Side-chain preferences of a nanobody designed against archaeal Cas2

A lone tryptophan, set in a loop beside the N-terminal methionine, marked the site studied on the archaeal CRISPR-associated endonuclease Cas2. The binder was a 124-residue nanobody, numbered sequentially along its chain. All structures and effects on binding were computed, and only experiments could confirm them.

Target sequence: MLVYLYDLKSSVKDYNRLKRNFYYHLNKNGYNQYFWKTKSVLVAPDEMERALDGFFKDFNKFVVAYKIHTDSIEEME

Starting nanobody: QVQLVESVGGLVQPGDSLRLSCAASGPISNIDFTAWFRQVPGKEREFVSHIRSDGSTNYADSVEGRFTISRDSAKRTVYLQMNTLAPEDTAAYYCAAHIIERSGRRITSTSFSWGQGTLVTVSS

The two are predicted to dock like this:
């Protein structure tokens, strides 16, 4: 499975507009279905890798993203 | 495991409507959402629409207002109603079930189960 961790660069000009645009496109691609517990974490099947990589690459001037390949993810108490 | 069987597609004229169905069998309680994707030859598969187990829906911009996703839980079937079809809607349409397996607070598996694909052709 894939875990994407991302953070929005809050110091950029027009931050609120860029944030709205980012989430608009994330939602319209259906990637909001992969949110796990918070908006900063996506958990997705391996077959989504190419699509999600392309999406985050398109936003790389505004978004810092990390991709983790793992067998599981667990919420701490 | 979860198996999906799609309805037959078709050849239609611009402006026509068509309804696709996706019937599920197996352990459907593990499905957290069902989605439709489509693929034009030479292009990557794209998201069309999804419906969550709670009934909430989402649509790609290209189909919003024209397509409607719905579910009949008694028949274990998800539908895609496609209205006002245009030549750019010509594609192979795939239904997919997103399956999550859990052990307590741990996600141990995420996967898709895919339908066989159905061709929809809108004549130009």
């Amino acid at each position: 499975m894939l875990v994407y961790l991302y953070d929005l660069k809050s110091s950029v000009k027009d931050y609120n507009r860029l944030k709205r645009n980012f989430y608009y496109h994330l939602n319209k691609n259906g990637y909001n279905q992969y949110f796990w517990k918070t908006k900063s974490v996506l958990v997705a099947p391996d077959e989504m890798e190419r699509a999600l990589d392309g999406f985050f690459k398109d936003f790389n001037k505004f978004v810092v993203a990390y991709k983790i390949h793992t067998d599981s993810i667990e919420e701490m108490e | 495991q979860v198996q999906l069987v799609e309805s037959v597609g078709g050849l239609v004229q611009p402006g026509d409507s068509l309804r696709l169905s996706c019937a599920a069998s197996g352990p459907i309680s593990n499905i957290d959402f069902t989605a439709w994707f489509r693929q034009v030859p030479g292009k990557e598969r794209e998201f069309v629409s999804h419906i969550r187990s709670d009934g909430s829906t989402n649509y790609a911009d290209s189909v919003e207002g024209r397509f409607t996703i719905s579910r009949d839980s008694a028949k274990r079937t998800v539908y895609l109603q496609m209205n006002t079809l245009a030549p750019e809607d010509t594609a192979a349409y795939y239904c997919a079930a997103h399956i999550i397996e859990r052990s307590g607070r741990r996600i141990t598996s995420t996967s898709f189960s895919w339908g066989q694909g159905t061709l929809v052709t809108v004549s130009s």

Initially, the nanobody's CDR3 reached from target Y34 and P45, past that tryptophan, W36, to the C-terminal loop. CDR1 and CDR2 met target Q33, while the framework lay against K28 and E47. Each mutant was compared with the parent sequence, the best design up to that point.

The CDR3 mutation I107→Y was expected to hurt binding severely. The isoleucine had nestled among target M1, W36 and I73, its backbone hydrogen-bonded to that of I73. The mutant could not be placed reliably, perhaps because a rigid phenol ring was too large for this hydrophobic niche.

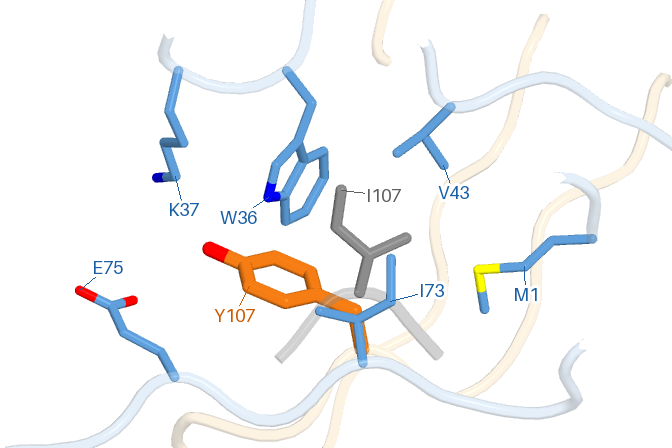
I107→Y near target M1, W36, V43 and I73, with the old side chain gray, the new one orange and target residues blue. The close-ups each come from a single predicted structure, whose polar contacts are dashed; the text counts only contacts that most of the models share.

For S109→D in CDR3, the predicted effect was neutral. Serine and aspartate both merely grazed target M1, so the added charge had little to engage. The parent sequence was kept.

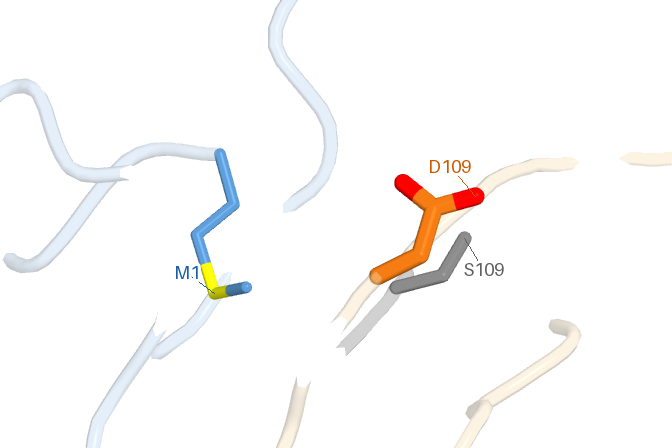
S109→D beside target M1.

Together, F33→A in CDR1 and S109→D and F112→Y in CDR3 were expected to help. Y112 retained the phenylalanine's packing against target Y34, P45, E47 and M48 and added hydrogen bonds to Q33 and Y34. Alanine gave up most of the CDR1 contact with Q33 and Y34, and binder H50 lost its hydrogen bond to Q33. The new hydroxyl was a plausible source of the gain, although it was not tested alone. This mutant became the parent sequence.

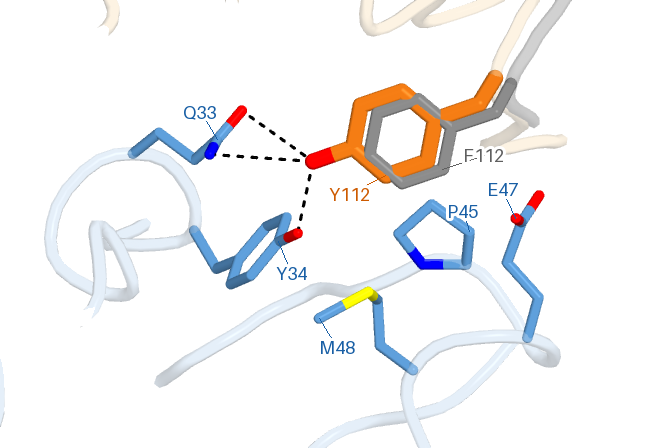
F112→Y among target Q33, Y34, P45, E47 and M48.

The CDR2 pair H50→D and R52→S was expected to hurt badly. Histidine had rested on target G30 and Q33, and arginine on Q33. No dependable complex emerged with the shorter side chains, and their separate effects were unresolved.

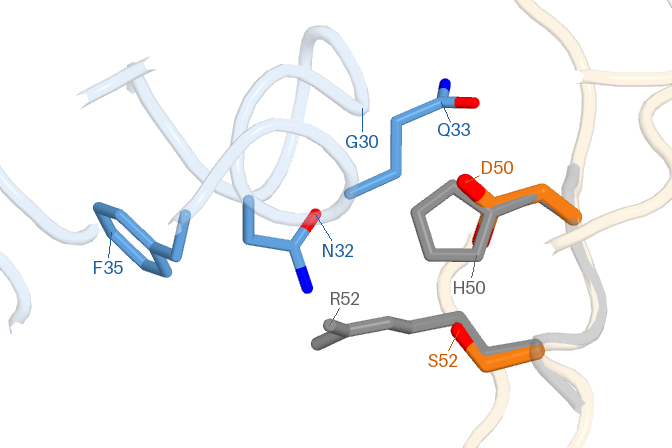
H50→D and R52→S, overlaid on the earlier pose, near target G30, N32 and Q33.

A large predicted loss followed R102→S, D109→V and T110→G in CDR3. V109 gained hydrophobic contact with target M1, V43 and P45, while S102 lost a marginal contact with W36. Glycine removed the threonine's hydrogen bond to the target A44 backbone and most of its packing on P45, and binder W114 no longer lay against E47. The valine's new contacts apparently could not compensate.

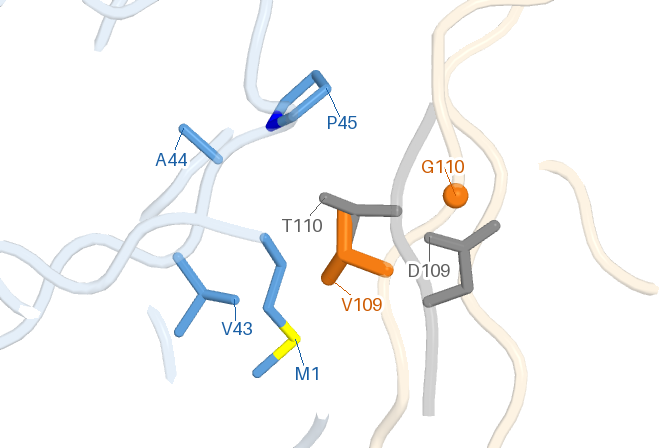
T110→G and D109→V near target M1, V43, A44 and P45.

Combining I107→K with Y112→D was expected to hurt greatly. Isoleucine had sat against target M1, W36 and I73, and tyrosine against Y34, P45, E47 and M48. The mutant had no credible pose, plausibly because charges now faced largely nonpolar surfaces and the aspartate could be repelled by E47.

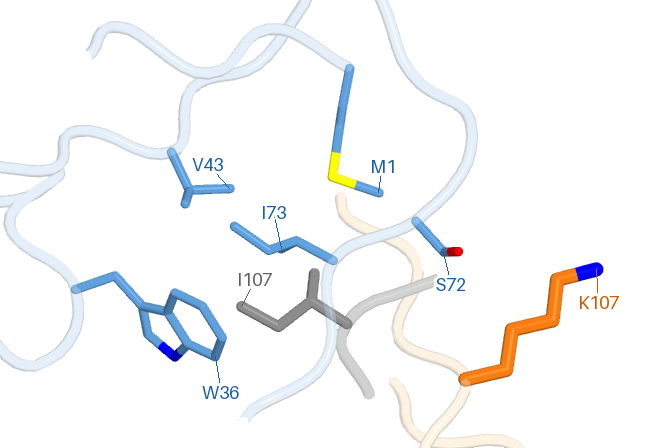
I107→K, overlaid on the earlier pose, near target M1, W36 and I73.

H98→Y with I107→V, both in CDR3, was expected to make little difference. Y98 kept the contacts with target Y34 and P45, reached Q33 and hydrogen-bonded to the V43 backbone. The shorter V107 held on to M1, W36 and the I73 backbone but lost packing against I73, and binder R105 lost its backbone bond to E75. Gains and losses may have cancelled, and neither mutation was retained.

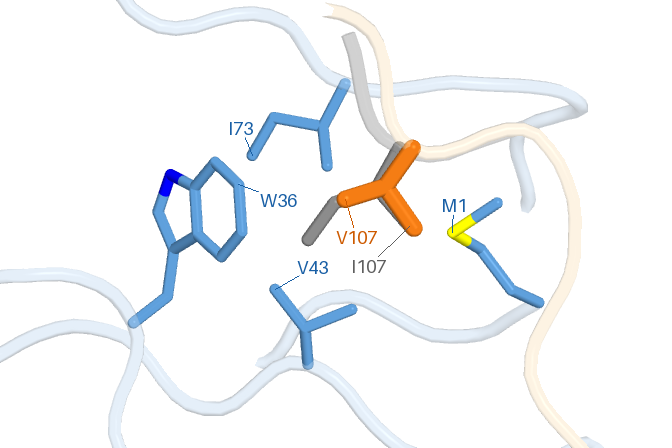
I107→V among target M1, W36, V43 and I73.

Pairing H50→T with R105→N in CDR3 was expected to hurt markedly. Asparagine preserved the backbone bond to target E75 and hydrogen-bonded to E77, but could not replace the arginine's salt bridges to these glutamates. Threonine left G30 and only brushed Q33, and binder F47 drew away from K28. Either mutation could have been responsible.

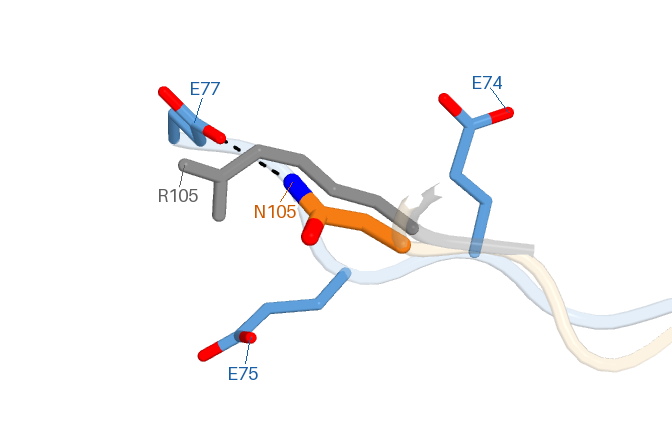
R105→N beside target E74, E75 and E77.

On its own, T110→Y carried a heavy predicted penalty. The ring spread over target M1, V43, A44 and P45, exchanging the hydrogen bond to the A44 backbone for one to V43. Binder E44 and R102 gained contacts, but H98 lost packing with target P45, R106 lost packing with E74, and R105 lost its salt bridge to E75. The extra bulk seemed to disturb the rest of CDR3.

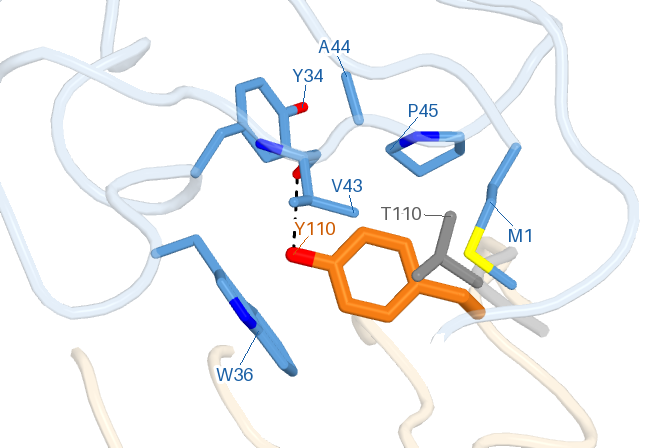
T110→Y near target M1, V43, A44 and P45.

T108→Y in CDR3 left predicted binding essentially unchanged and was not adopted. Both side chains only skimmed target M1, D71 and S72, suggesting room for a ring but little for it to grip.

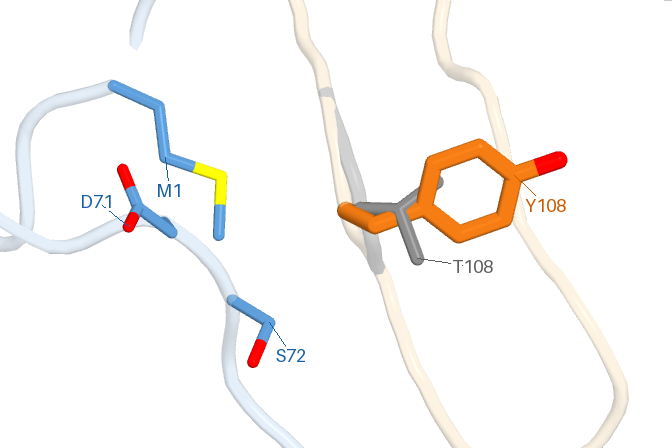
T108→Y beside target M1, D71 and S72.

The CDR3 combination I107→M, S111→D and Y112→R was expected to hurt substantially. Methionine stayed against target W36 and I73, trading M1 for V43, and D111 lost the serine's faint contact with P45. R112 formed a salt bridge with E47 but gave up the tyrosine's packing and hydrogen bonds. The nanobody shifted, its framework F47 moving from target K28, N29 and G30 to E47 and M48. Loss of the aromatic ring may have contributed.

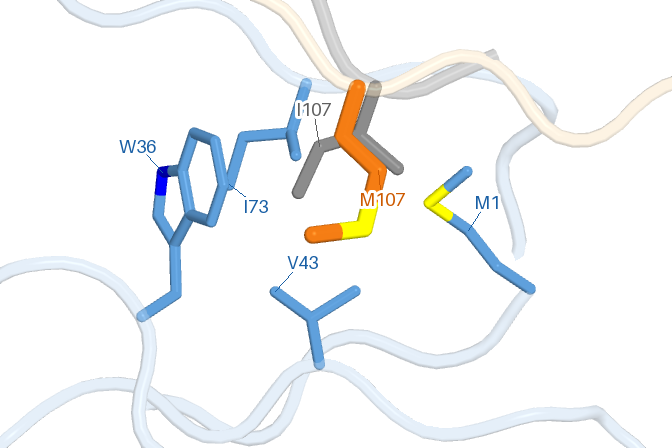
I107→M among target M1, W36, V43 and I73.

T110→F was expected to hurt sharply. Threonine had bonded to the target A44 backbone and rested on P45, whereas the mutant found no trustworthy binding mode. As with tyrosine, the ring was probably too bulky.

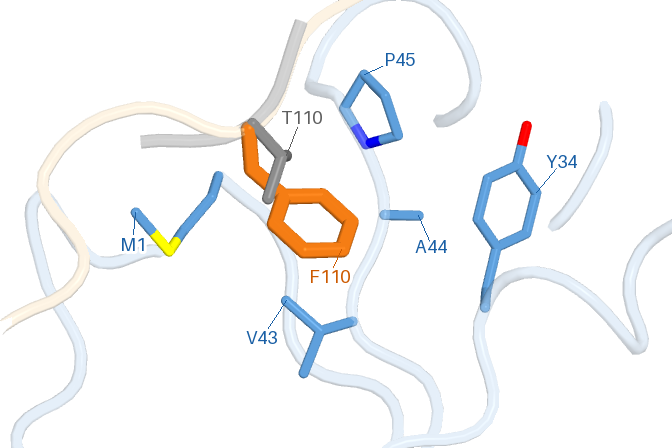
T110→F near target M1, V43, A44 and P45.

With D32→N in CDR1 and I107→G, binding was expected to suffer greatly, and the pose became uncertain. The aspartate had scarcely reached target Q33, whereas the isoleucine had filled the space by M1, W36 and I73. Emptying that space was the likelier cause, although it was not isolated.

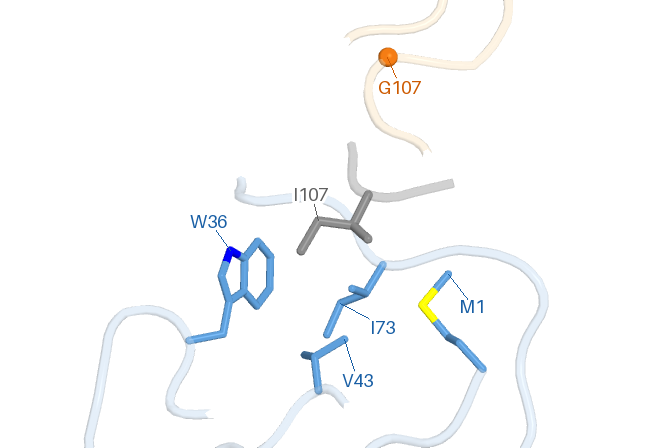
I107→G, overlaid on the earlier pose, near target M1, W36, V43 and I73.

R52→L together with R106→Y in CDR3 was also expected to hurt severely. R52 had leaned on target Q33, while R106 had lain along S72 and E74 and formed a salt bridge with the latter. With both positive charges removed, no convincing complex was obtained.

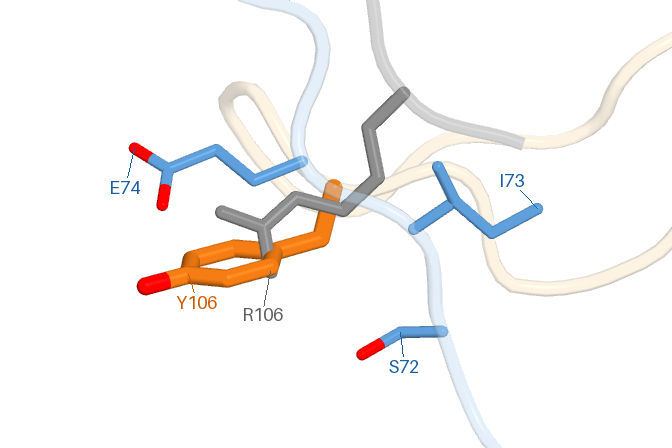
R106→Y beside target S72, I73 and E74.

T110→V was expected to hurt, though less than the aromatic replacements. Valine, nearly the same shape as threonine, contacted target M1, A44 and P45 but had no hydroxyl to offer the A44 backbone. Binder R105 also lost its salt bridge to E75. Polarity therefore appeared to matter here as well as size.

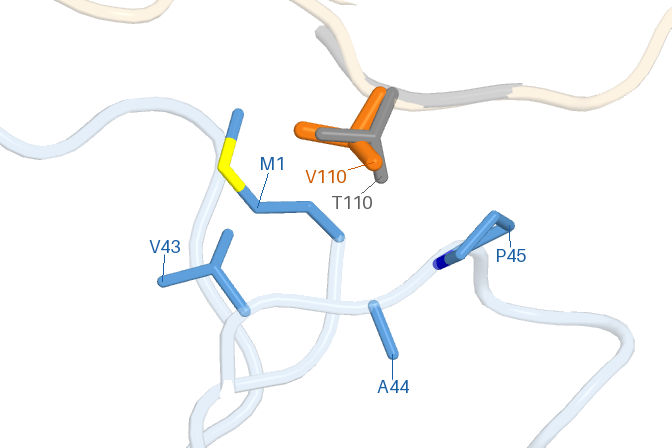
T110→V near target M1, V43, A44 and P45.

Made alone, R52→L was expected to help. Leucine lay against target Q33 as arginine had, perhaps covering it without the cost of a long, charged side chain. Binder A33 settled against Q33 and H50 gained a hydrogen bond to N32, while N58 lost its bond to the N27 backbone. The result implicated R106→Y in the earlier pair's decline, and this mutant became the parent sequence.

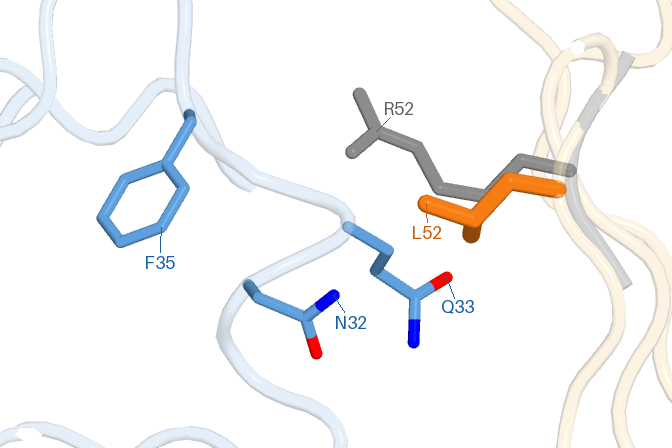
R52→L near target N32, Q33 and F35.

The CDR3 mutations I100→V and S111→Y were jointly expected to help, and both were carried forward. Neither residue at position 100 made lasting contact with the target, and Y111 was as peripheral to P45 as serine had been. Binder H98 gained contact with target Q33, but the contacts did not clearly explain the improvement.

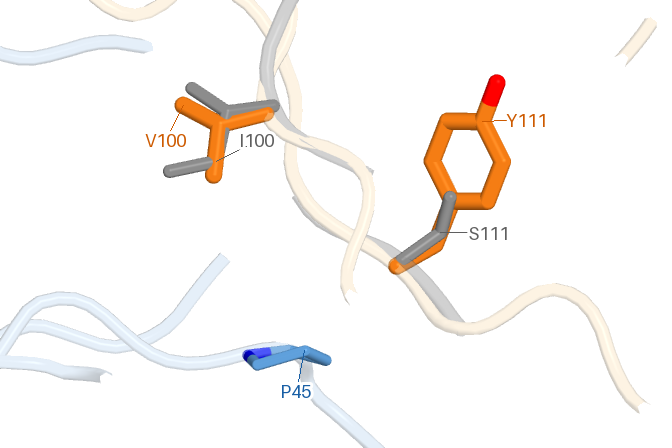
S111→Y and I100→V, shown with target P45.

D109→P with Y112→W was expected to hurt considerably. Proline moved from the edge of target M1 onto D71. Tryptophan kept contact with Q33 and E47 and a hydrogen bond to Y34, but lost the bond to Q33 and the packing against Y34, P45 and M48. Binder I107 and T110 also lost contact with target V43 and A44, respectively. A poorly fitting indole or a proline-constrained loop could each have been the cause.

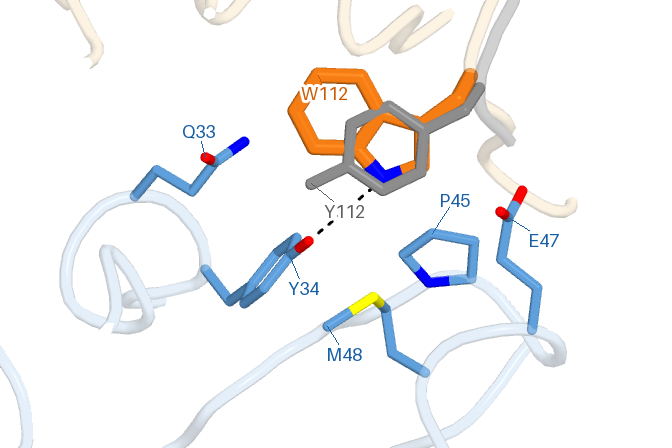
Y112→W among target Q33, Y34, P45, E47 and M48.

The best design overall carried F33→A, R52→L, I100→V, S109→D, S111→Y and F112→Y. It was predicted to bind far better than the starting nanobody, with a confidently modelled interface.

Final nanobody: QVQLVESVGGLVQPGDSLRLSCAASGPISNIDATAWFRQVPGKEREFVSHILSDGSTNYADSVEGRFTISRDSAKRTVYLQMNTLAPEDTAAYYCAAHIVERSGRRITDTYYSWGQGTLVTVSS

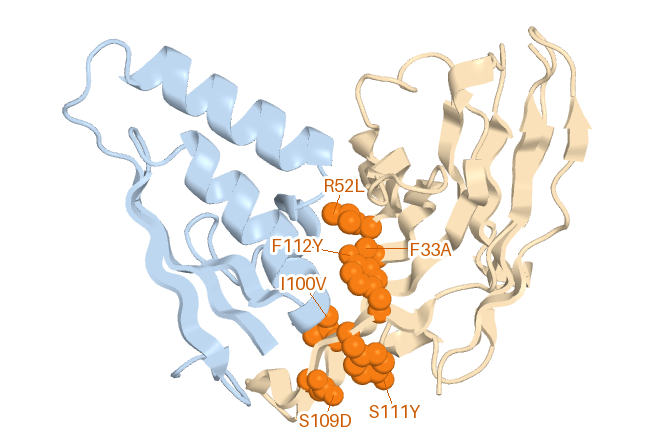
The final complex, with the target pale blue, the nanobody pale orange and side chains that differ from the start as orange spheres.

Overall, the predictions favored close-fitting side chains in CDR3. Binder position 107 suited a branched aliphatic residue against target M1, W36 and I73, and position 112 a tyrosine across Y34, P45, E47 and M48. Position 110 suited the small, polar threonine, although its hydrogen bond to A44 was absent from the final model. Arginines at 105 and 106 complemented target E74, E75 and E77, while H50 and L52 suited the surface from G30 to Q33. The framework contacts, including D61 and E64 with target K28, went untested. The predictions argued against rings at 107 or 110 and, on the weaker evidence of combined mutations, against glycine at either, charge at 107 or 112, tryptophan at 112, and loss of H50, R105 or R106.